Reshaping a nanobody against 5-formyltetrahydrofolate cyclo-ligase

The surface covered by this nanobody was a patchwork of loops, helices and strands in the C-terminal part of a Bacillaceae 5-formyltetrahydrofolate cyclo-ligase. It offered a histidine, a few nonpolar and aromatic side chains, and backbone groups available for hydrogen bonds. Nothing here was measured experimentally; all structures and binding effects are computational predictions.

The target sequence: MEGYNIIWRCAFVKKELRKKGLDILKSLVGEERNKISTEIEKSLYQTELWKKSNVIGITISQAHEIDTYPVIKNAWEDGKQVAIPKCYPKQNQLVFYQFTSFDDLETVYYGLKEPIMEKTKELHRDEIDLMIVPGLLFDNRGYRIGYGGGYYDRYLVHFPNHTIALATNRQLVEEVPNDVYDIPVQHLITESGVIY

The starting nanobody: QVQLQESGGGLVQTGGSLRLSCKASGRISDLLTLAWSRQAPGKQREFVASIHAKDGSTYYSGSVKGRFTVSRDNAKETVYLQMNDLKPEDSAVYYCAARDPRPSITPGGLYDYWGRGTQVTVSS

Folding the sequences together gives this model.
Amino acid sequence: MEGYNIIWRCAFVKKELRKKGLDILKSLVGEERNKISTEIEKSLYQTELWKKSNVIGITISQAHEIDTYPVIKNAWEDGKQVAIPKCYPKQNQLVFYQFTSFDDLETVYYGLKEPIMEKTKELHRDEIDLMIVPGLLFDNRGYRIGYGGGYYDRYLVHFPNHTIALATNRQLVEEVPNDVYDIPVQHLITESGVIY
Amino acid sequence: QVQLQESGGGLVQTGGSLRLSCKASGRISDLLTLAWSRQAPGKQREFVASIHAKDGSTYYSGSVKGRFTVSRDNAKETVYLQMNDLKPEDSAVYYCAARDPRPSITPGGLYDYWGRGTQVTVSS
């Protein structure tokens, strides 16, 4: 009874936090979103982690998310490889695929962009030097509220390299509920610069 | 604070086998992930294999997959690395490492605890 009540309350709190995070992102429109994304990019490209990384794992952003398209283009122009995830819900896992052009992508559910298998190559965890980890809310310990599937926590438990999250200051909260198996990100960059 | 101590290194011929052990000073079930890394002279440390402390899931680098097996014995607080079909390029100091489920600030590092390492030398 006690353990059941704690689990139910934690799931409910995370659901409300996900809604809060989604509402924050949806409120970022036009020039404000572009300004925030530009400041995040400037700070990211100046880090030693970015400069030394040759293989970047990153998501294709949707309309309301912090824009990752310029980051991907910058990585390619700098000679880096870029890998993006495909979700496999039946196996509860993410698999990352290197792609070299936005023409290597297809649109699936809810406008999500995923790699076209014939045009892309699987990259394993240890081949990715730096993972750009998505999230809806973050705290100063590196914990995040994700989209609810737990895919990044399962991926990151065996990920042997560095992680950075990109977010707006509005996505920072005092504390994210977590259990002992949630994987925090190492670094966070906002429009204010490198936060941690 | 957890201390990690590797043992089982040594000299072995190409094609041979060796089993490394990593003894933890505390309960390995209280950790998040245990891993093996290695470093050859003049090279950067590289990931070898990892095991999730609670569910036992494993992951291997491409260079060792199919030849190495990571496992654990919770009763002995020990993680093992079984290395089969050894090659000269496997020669390195092998380190045991672990991630604490609690967050910590570790500049440039992923794992919170590291052993001193054990030498593995594979001869032709």
């Amino acid at each position: 009874m006690e353990g059941y009540n704690i689990i139910w309350r934690c799931a409910f709190v995370k659901k409300e936090l996900r809604k809060k995070g989604l509402d924050i992102l949806k409120s970022l429109v036009g020039e404000e979103r572009n300004k925030i994304s530009t400041e995040i990019e400037k700070s990211l490209y100046q880090t030693e982690l970015w400069k030394k990384s040759n293989v970047i794992g990153i998501t294709i952003s949707q309309a309301h998310e912090i824009d990752t398209y310029p980051v991907i283009k910058n990585a390619w122009e700098d000679g880096k490889q870029v890998a993006i995830p495909k979700c496999y819900p039946k196996q509860n896992q993410l698999v990352f695929y290197q792609f070299t052009s936005f023409d290597d992508l297809e649109t699936v559910y809810y406008g999500l962009k995923e790699p076209i298998m014939e045009k892309t190559k699987e990259l394993h965890r240890d081949e990715i030097d730096l993972m750009i980890v998505p999230g809806l809310l973050f705290d100063n310990r590196g914990y995040r509220i994700g989209y609810g599937g737990g895919y990044y926590d399962r991926y990151l438990v065996h990920f042997p390299n560095h992680t950075i999250a990109l977010a707006t200051n509005r996505q920072l909260v005092e504390e994210v509920p977590n259990d002992v198996y949630d994987i925090p990100v190492q670094h966070l960059i906002t429009e204010s610069g490198v936060i941690y | 604070q957890v201390q990690l101590q590797e043992s089982g290194g040594g000299l072995v011929q190409t094609g041979g086998s060796l089993r490394l052990s990593c003894k933890a000073s505390g309960r390995i079930s209280d950790l998040l992930t245990l891993a093996w890394s290695r470093q050859a002279p003049g090279k950067q440390r590289e990931f070898v294999a990892s095991i999730h402390a609670k569910d036992g899931s494993t992951y291997y680098s491409g260079s060792v997959k199919g030849r190495f097996t990571v496992s654990r014995d919770n009763a002995k607080e020990t993680v093992y690395l079984q290395m089969n079909d050894l090659k000269p390029e496997d020669s390195a100091v092998y380190y045991c490492a672990a991630r604490d489920p609690r967050p910590s600030i570790t500049p440039g590092g992923l794992y919170d605890y590291w052993g001193r390492g054990t030498q593995v030398t594979v001869s032709s």

Residues are numbered sequentially along each chain, without an antibody numbering scheme. Each variant was made from the best design so far, called the template, by swaps in or beside the binding loops CDR1, CDR2 and CDR3.

The first variant changed threonine 33 to aspartate in CDR1, and its predicted binding trailed far behind the template's. Thr33 had hydrogen-bonded to the backbone of the target's Val157, whereas the variant found no reliable position on the target. A negative charge may be hard to accommodate so close to that backbone.

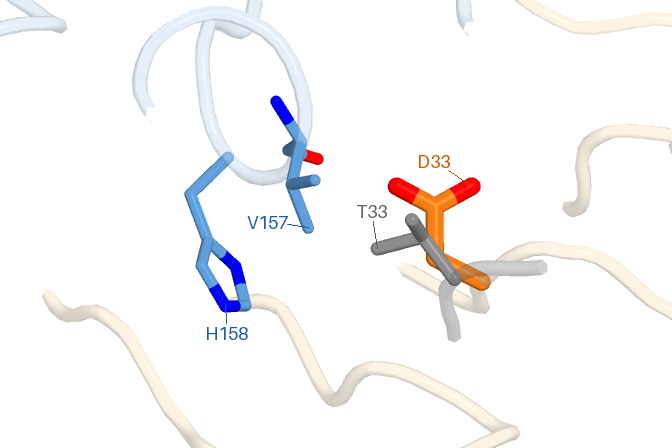
Threonine 33 to aspartate beside Val157 and His158, with the old side chain gray, the new one orange and target residues blue. Dashes in these pictures mark polar contacts in a single prediction; some don't hold up in repeat predictions, and the text doesn't count them.

Swapping isoleucine 51 to leucine and histidine 52 to phenylalanine in CDR2 left the modelled nanobody better at binding. Position 51 only grazed the target's His158 either way, and Phe52 lay against the target's Val157 and Tyr181, as histidine had. A nonpolar ring may suit those neighbors better, though neither swap was tested alone. Despite losing the Thr33 hydrogen bond, this variant became the template.

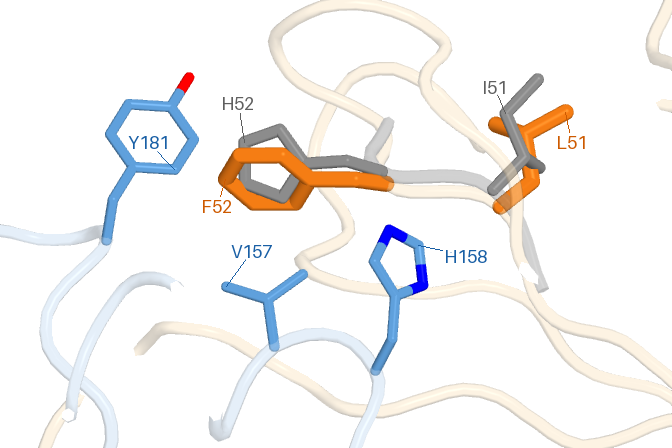
Isoleucine 51 to leucine and histidine 52 to phenylalanine, with the target's Val157, His158 and Tyr181.

Following a swap of lysine 54 to valine in CDR2, the complex showed impaired predicted binding. Valine kept lysine's contact with the target's Tyr181 and added Val180. Elsewhere, however, the nanobody's Leu32 lost Tyr181 and its Pro101 lost Val180, which may have outweighed the local gain.

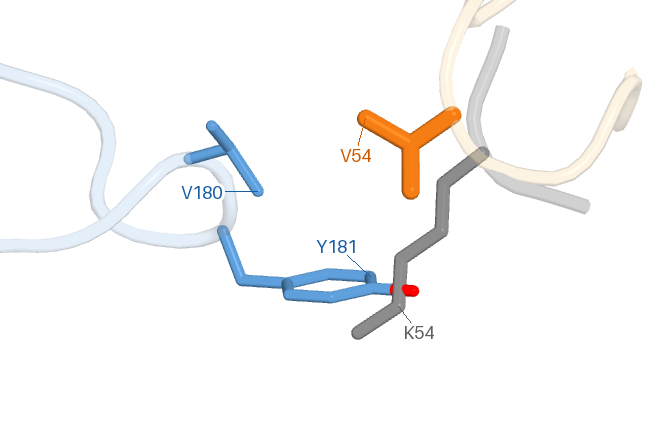
Lysine 54 to valine, with the target's Val180 and Tyr181.

For tyrosine 59 to isoleucine in CDR2, the computed verdict was strongly unfavorable. Tyr59 had rested against the target's Arg125 and His158 while hydrogen-bonding to Asp126 and the Arg125 backbone. An isoleucine side chain can make neither bond, and the nanobody docked differently, with Ile59 against the target's Thr47, His187 and Val194.

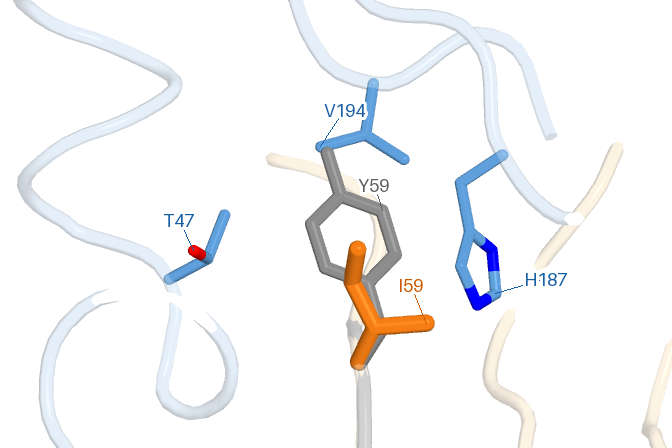
Tyrosine 59 to isoleucine, with the old binder laid onto the new pose near the target's Thr47, His187 and Val194.

Next came phenylalanine 52 to leucine with lysine 54 to arginine. Relative to the template, predicted affinity was sharply lowered. Leu52 still met the target's Val157 but no longer reached Tyr181, while Arg54 kept lysine's contact with that tyrosine. Losing the contact between two aromatic rings is a plausible cause, although arginine may share the blame.

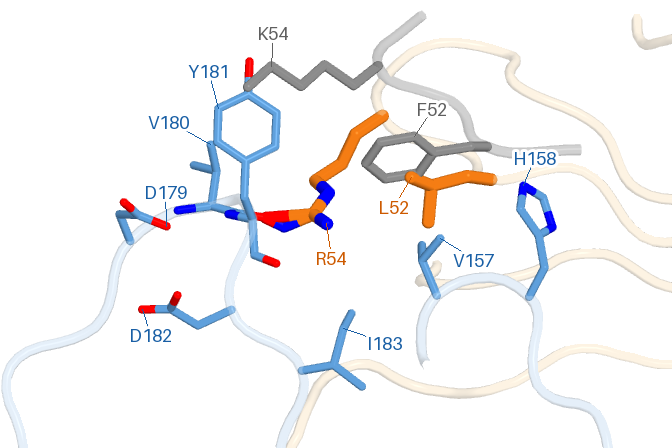
Phenylalanine 52 to leucine and lysine 54 to arginine, near the target's Val157, His158 and Asp179 through Ile183.

Taken together, serine 50 to isoleucine and serine 57 to arginine appeared to disfavor binding heavily in the model. Both CDR2 serines had hydrogen-bonded to the target's His158, and the variant had no dependable placement. Larger side chains without hydroxyls probably fit poorly around the histidine.

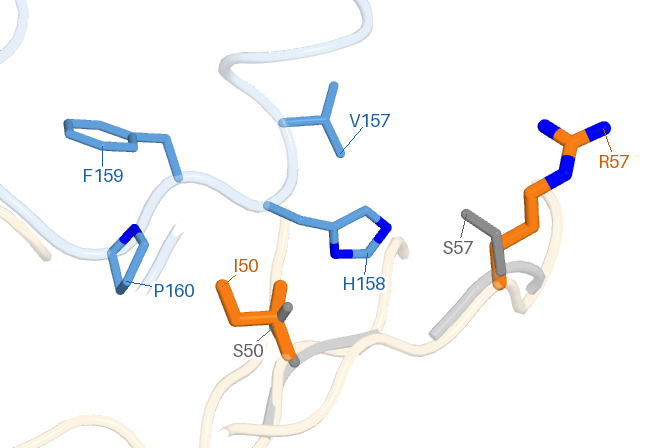
Serine 50 to isoleucine and serine 57 to arginine, laid onto the earlier pose beside the target's Val157 through Pro160.

With leucine 51 to phenylalanine and threonine 58 to tyrosine, predicted binding resembled the template's. Both CDR2 positions merely brushed the target's His158 before and after, so the new rings apparently had little to engage. Neither swap was kept.

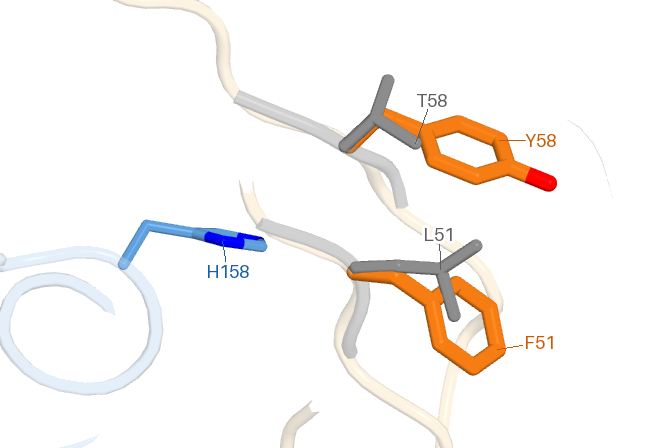
Leucine 51 to phenylalanine and threonine 58 to tyrosine, with the target's His158.

In the model, tyrosine 59 to glycine left the nanobody worse at binding. The hydrogen bonds to the target's Arg125 and Asp126 disappeared, leaving only a faint touch on His158. The nanobody shifted and its Ser57 gained a backbone hydrogen bond to His158, seemingly too little to replace the tyrosine.

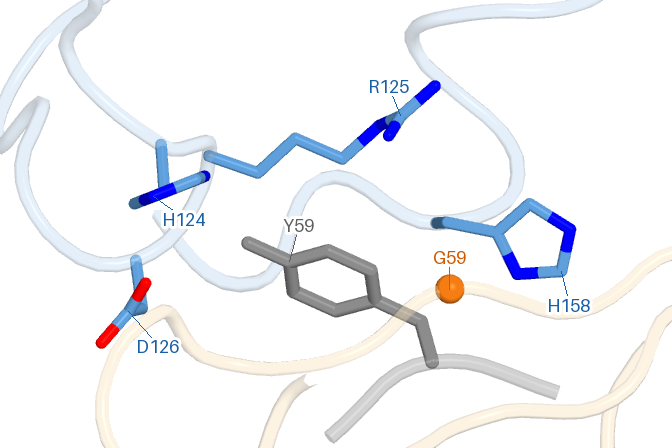
Tyrosine 59 to glycine, with the target's His124, Arg125, Asp126 and His158.

After swaps of leucine 32 to isoleucine in CDR1 and serine 50 to leucine in CDR2, computed binding was severely impaired. Leu32 had leaned on the target's Tyr181 and Ile183, and Ser50 had bonded to His158, but now no convincing complex formed. This was the second such result with a bulky residue at position 50, which casts suspicion there without clearing Ile32.

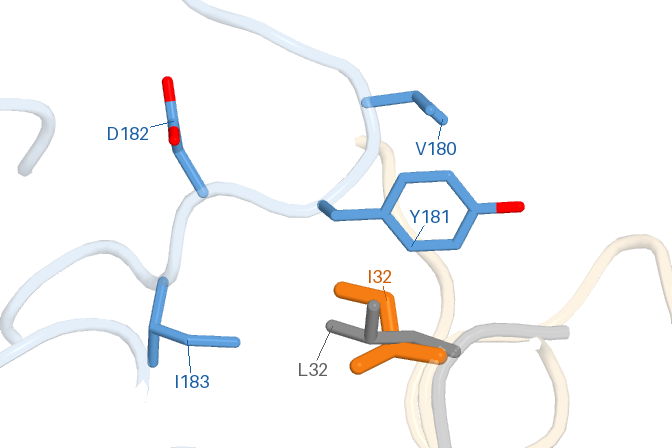
Leucine 32 to isoleucine, laid onto the earlier pose beside the target's Val180 through Ile183.

Serine 104 to threonine and leucine 110 to proline were evaluated together in CDR3, and the prediction was favorable. Position 104 made no lasting target contact in either form. Leu110 had touched the target's Pro160, Asn161 and His162, while Pro110 kept only Pro160, so these contacts do not explain the gain. Proline may have stiffened the loop in a useful shape. Both swaps entered the template.

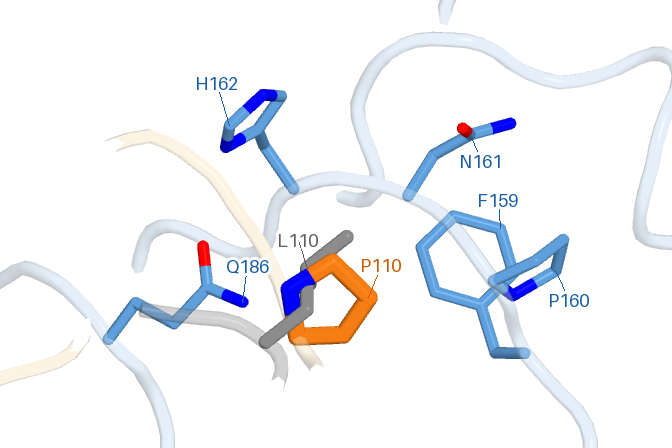
Leucine 110 to proline, with the target's Phe159 through His162 and Gln186.

Another variant paired threonine 33 to tyrosine with glycine 108 to asparagine. Expected affinity fell far below the template's. In that template, Thr33 again bonded to the target's Val157 backbone, and Gly108 in CDR3 skimmed His162. The variant could not be placed with any certainty. Tyrosine may have been too large, or the loop may have needed glycine's flexibility.

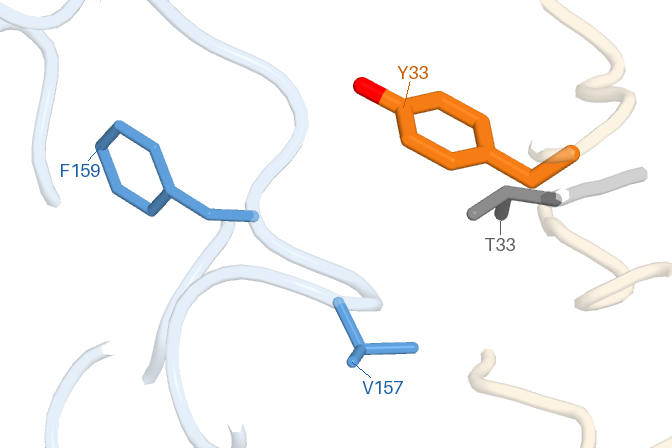
Threonine 33 to tyrosine, with the target's Val157 and Phe159.

As a pair, serine 50 to threonine and threonine 58 to valine were predicted to disfavor binding strongly. Thr50 kept the hydrogen bond to the target's His158, Val58 remained at that residue's fringe, and the nanobody's Thr33 even gained packing against Val157. The contacts leave this large loss unexplained.

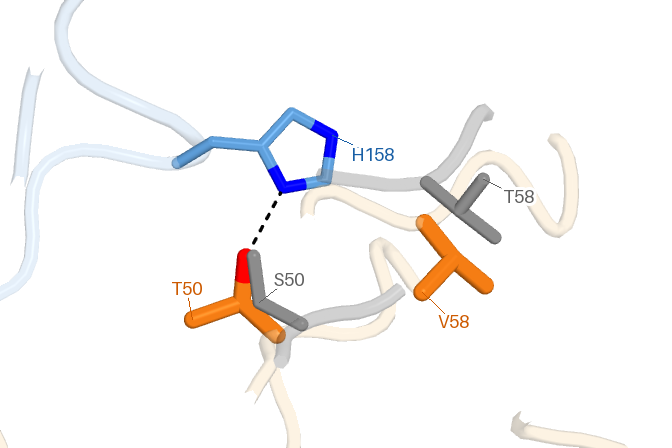
Serine 50 to threonine and threonine 58 to valine, with the target's His158.

Modelled binding by the serine 57 to glycine variant lagged far behind the template's. Removing the hydroxyl reduced a hydrogen bond with the target's His158 to a glancing contact. Because this swap came alone, it suggests that the bond mattered, although glycine could also have loosened CDR2.

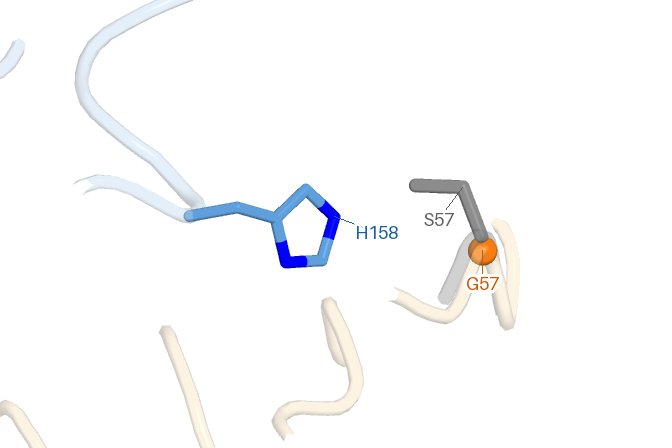
Serine 57 to glycine, with the target's His158.

Changing arginine 99 to phenylalanine in CDR3 left the nanobody much worse at binding in the model. Arg99 had scarcely reached the target's Leu156 and Ile183, whereas Phe99 pressed against Phe159 and Pro160, and the nanobody moved. Its Leu31 and Pro101 gained contacts, but Leu32 lost the target's Tyr181 and Ile183, and framework residue Phe47 lost Pro160. The ring seems to have made its contacts at the expense of established ones.

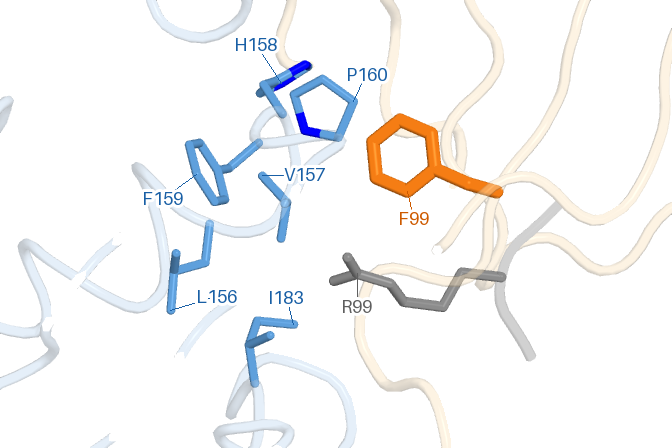
Arginine 99 to phenylalanine, with the target's Leu156 through Pro160 and Ile183.

Following a swap of glycine 109 to tyrosine in CDR3, the complex showed improved predicted binding. Gly109 had only lightly touched the target's His162 and Gln186. Tyr109 settled against both, added Asn161 and hydrogen-bonded to Thr163. A broad ring with a polar tip plausibly suited this polar patch, and the swap was kept.

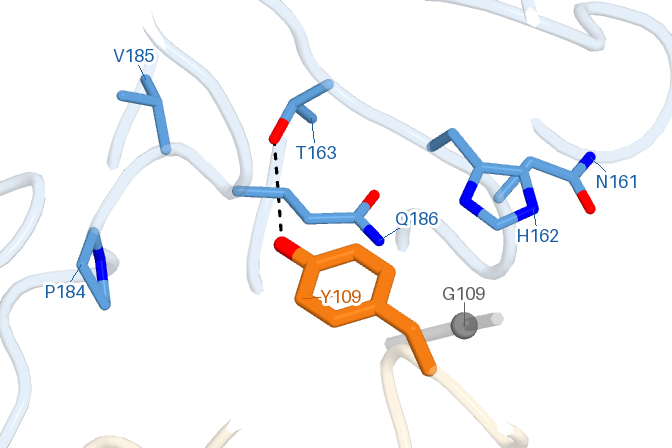
Glycine 109 to tyrosine, with the target's Asn161 through Thr163 and Pro184 through Gln186.

That variant was the best overall, carrying Leu51, Phe52, Thr104, Tyr109 and Pro110. Its interface was modelled with confidence, and it was predicted to bind far better than the starting nanobody.

The final sequence: QVQLQESGGGLVQTGGSLRLSCKASGRISDLLTLAWSRQAPGKQREFVASLFAKDGSTYYSGSVKGRFTVSRDNAKETVYLQMNDLKPEDSAVYYCAARDPRPTITPGYPYDYWGRGTQVTVSS

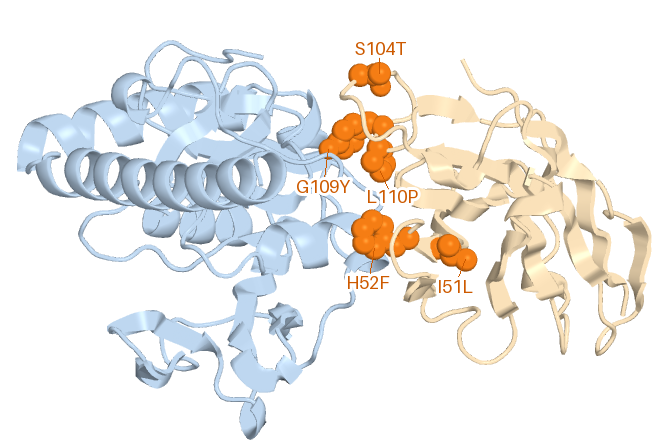
The final complex, with the target pale blue, the nanobody pale orange and side chains that differ from the start as orange spheres.

Against this target, the predictions favor small hydroxyl-bearing residues around its Val157 and His158: the binder's Thr33 for the valine backbone, and Ser50 and Ser57 for the histidine, although position 50 was never varied alone. They also favor aromatic residues at three binder positions, with Phe52 against Val157 and Tyr181, Tyr59 bonding to Arg125 and Asp126, and Tyr109 reaching Asn161 through Thr163 and Gln186. Supporting contacts come from the binder's Leu32 and Lys54 at Tyr181, Phe47 and Pro110 at Pro160, Pro101 at Val180, and Pro103 at Tyr143.

The predictions argue against aspartate at binder position 33, valine at 54, phenylalanine at 99, and removing the hydrogen-bonding side chains at 57 or 59. Paired swaps also cast doubt on added bulk at 33 or 50. New contacts were favored where they left this arrangement intact, and disfavored where they displaced it.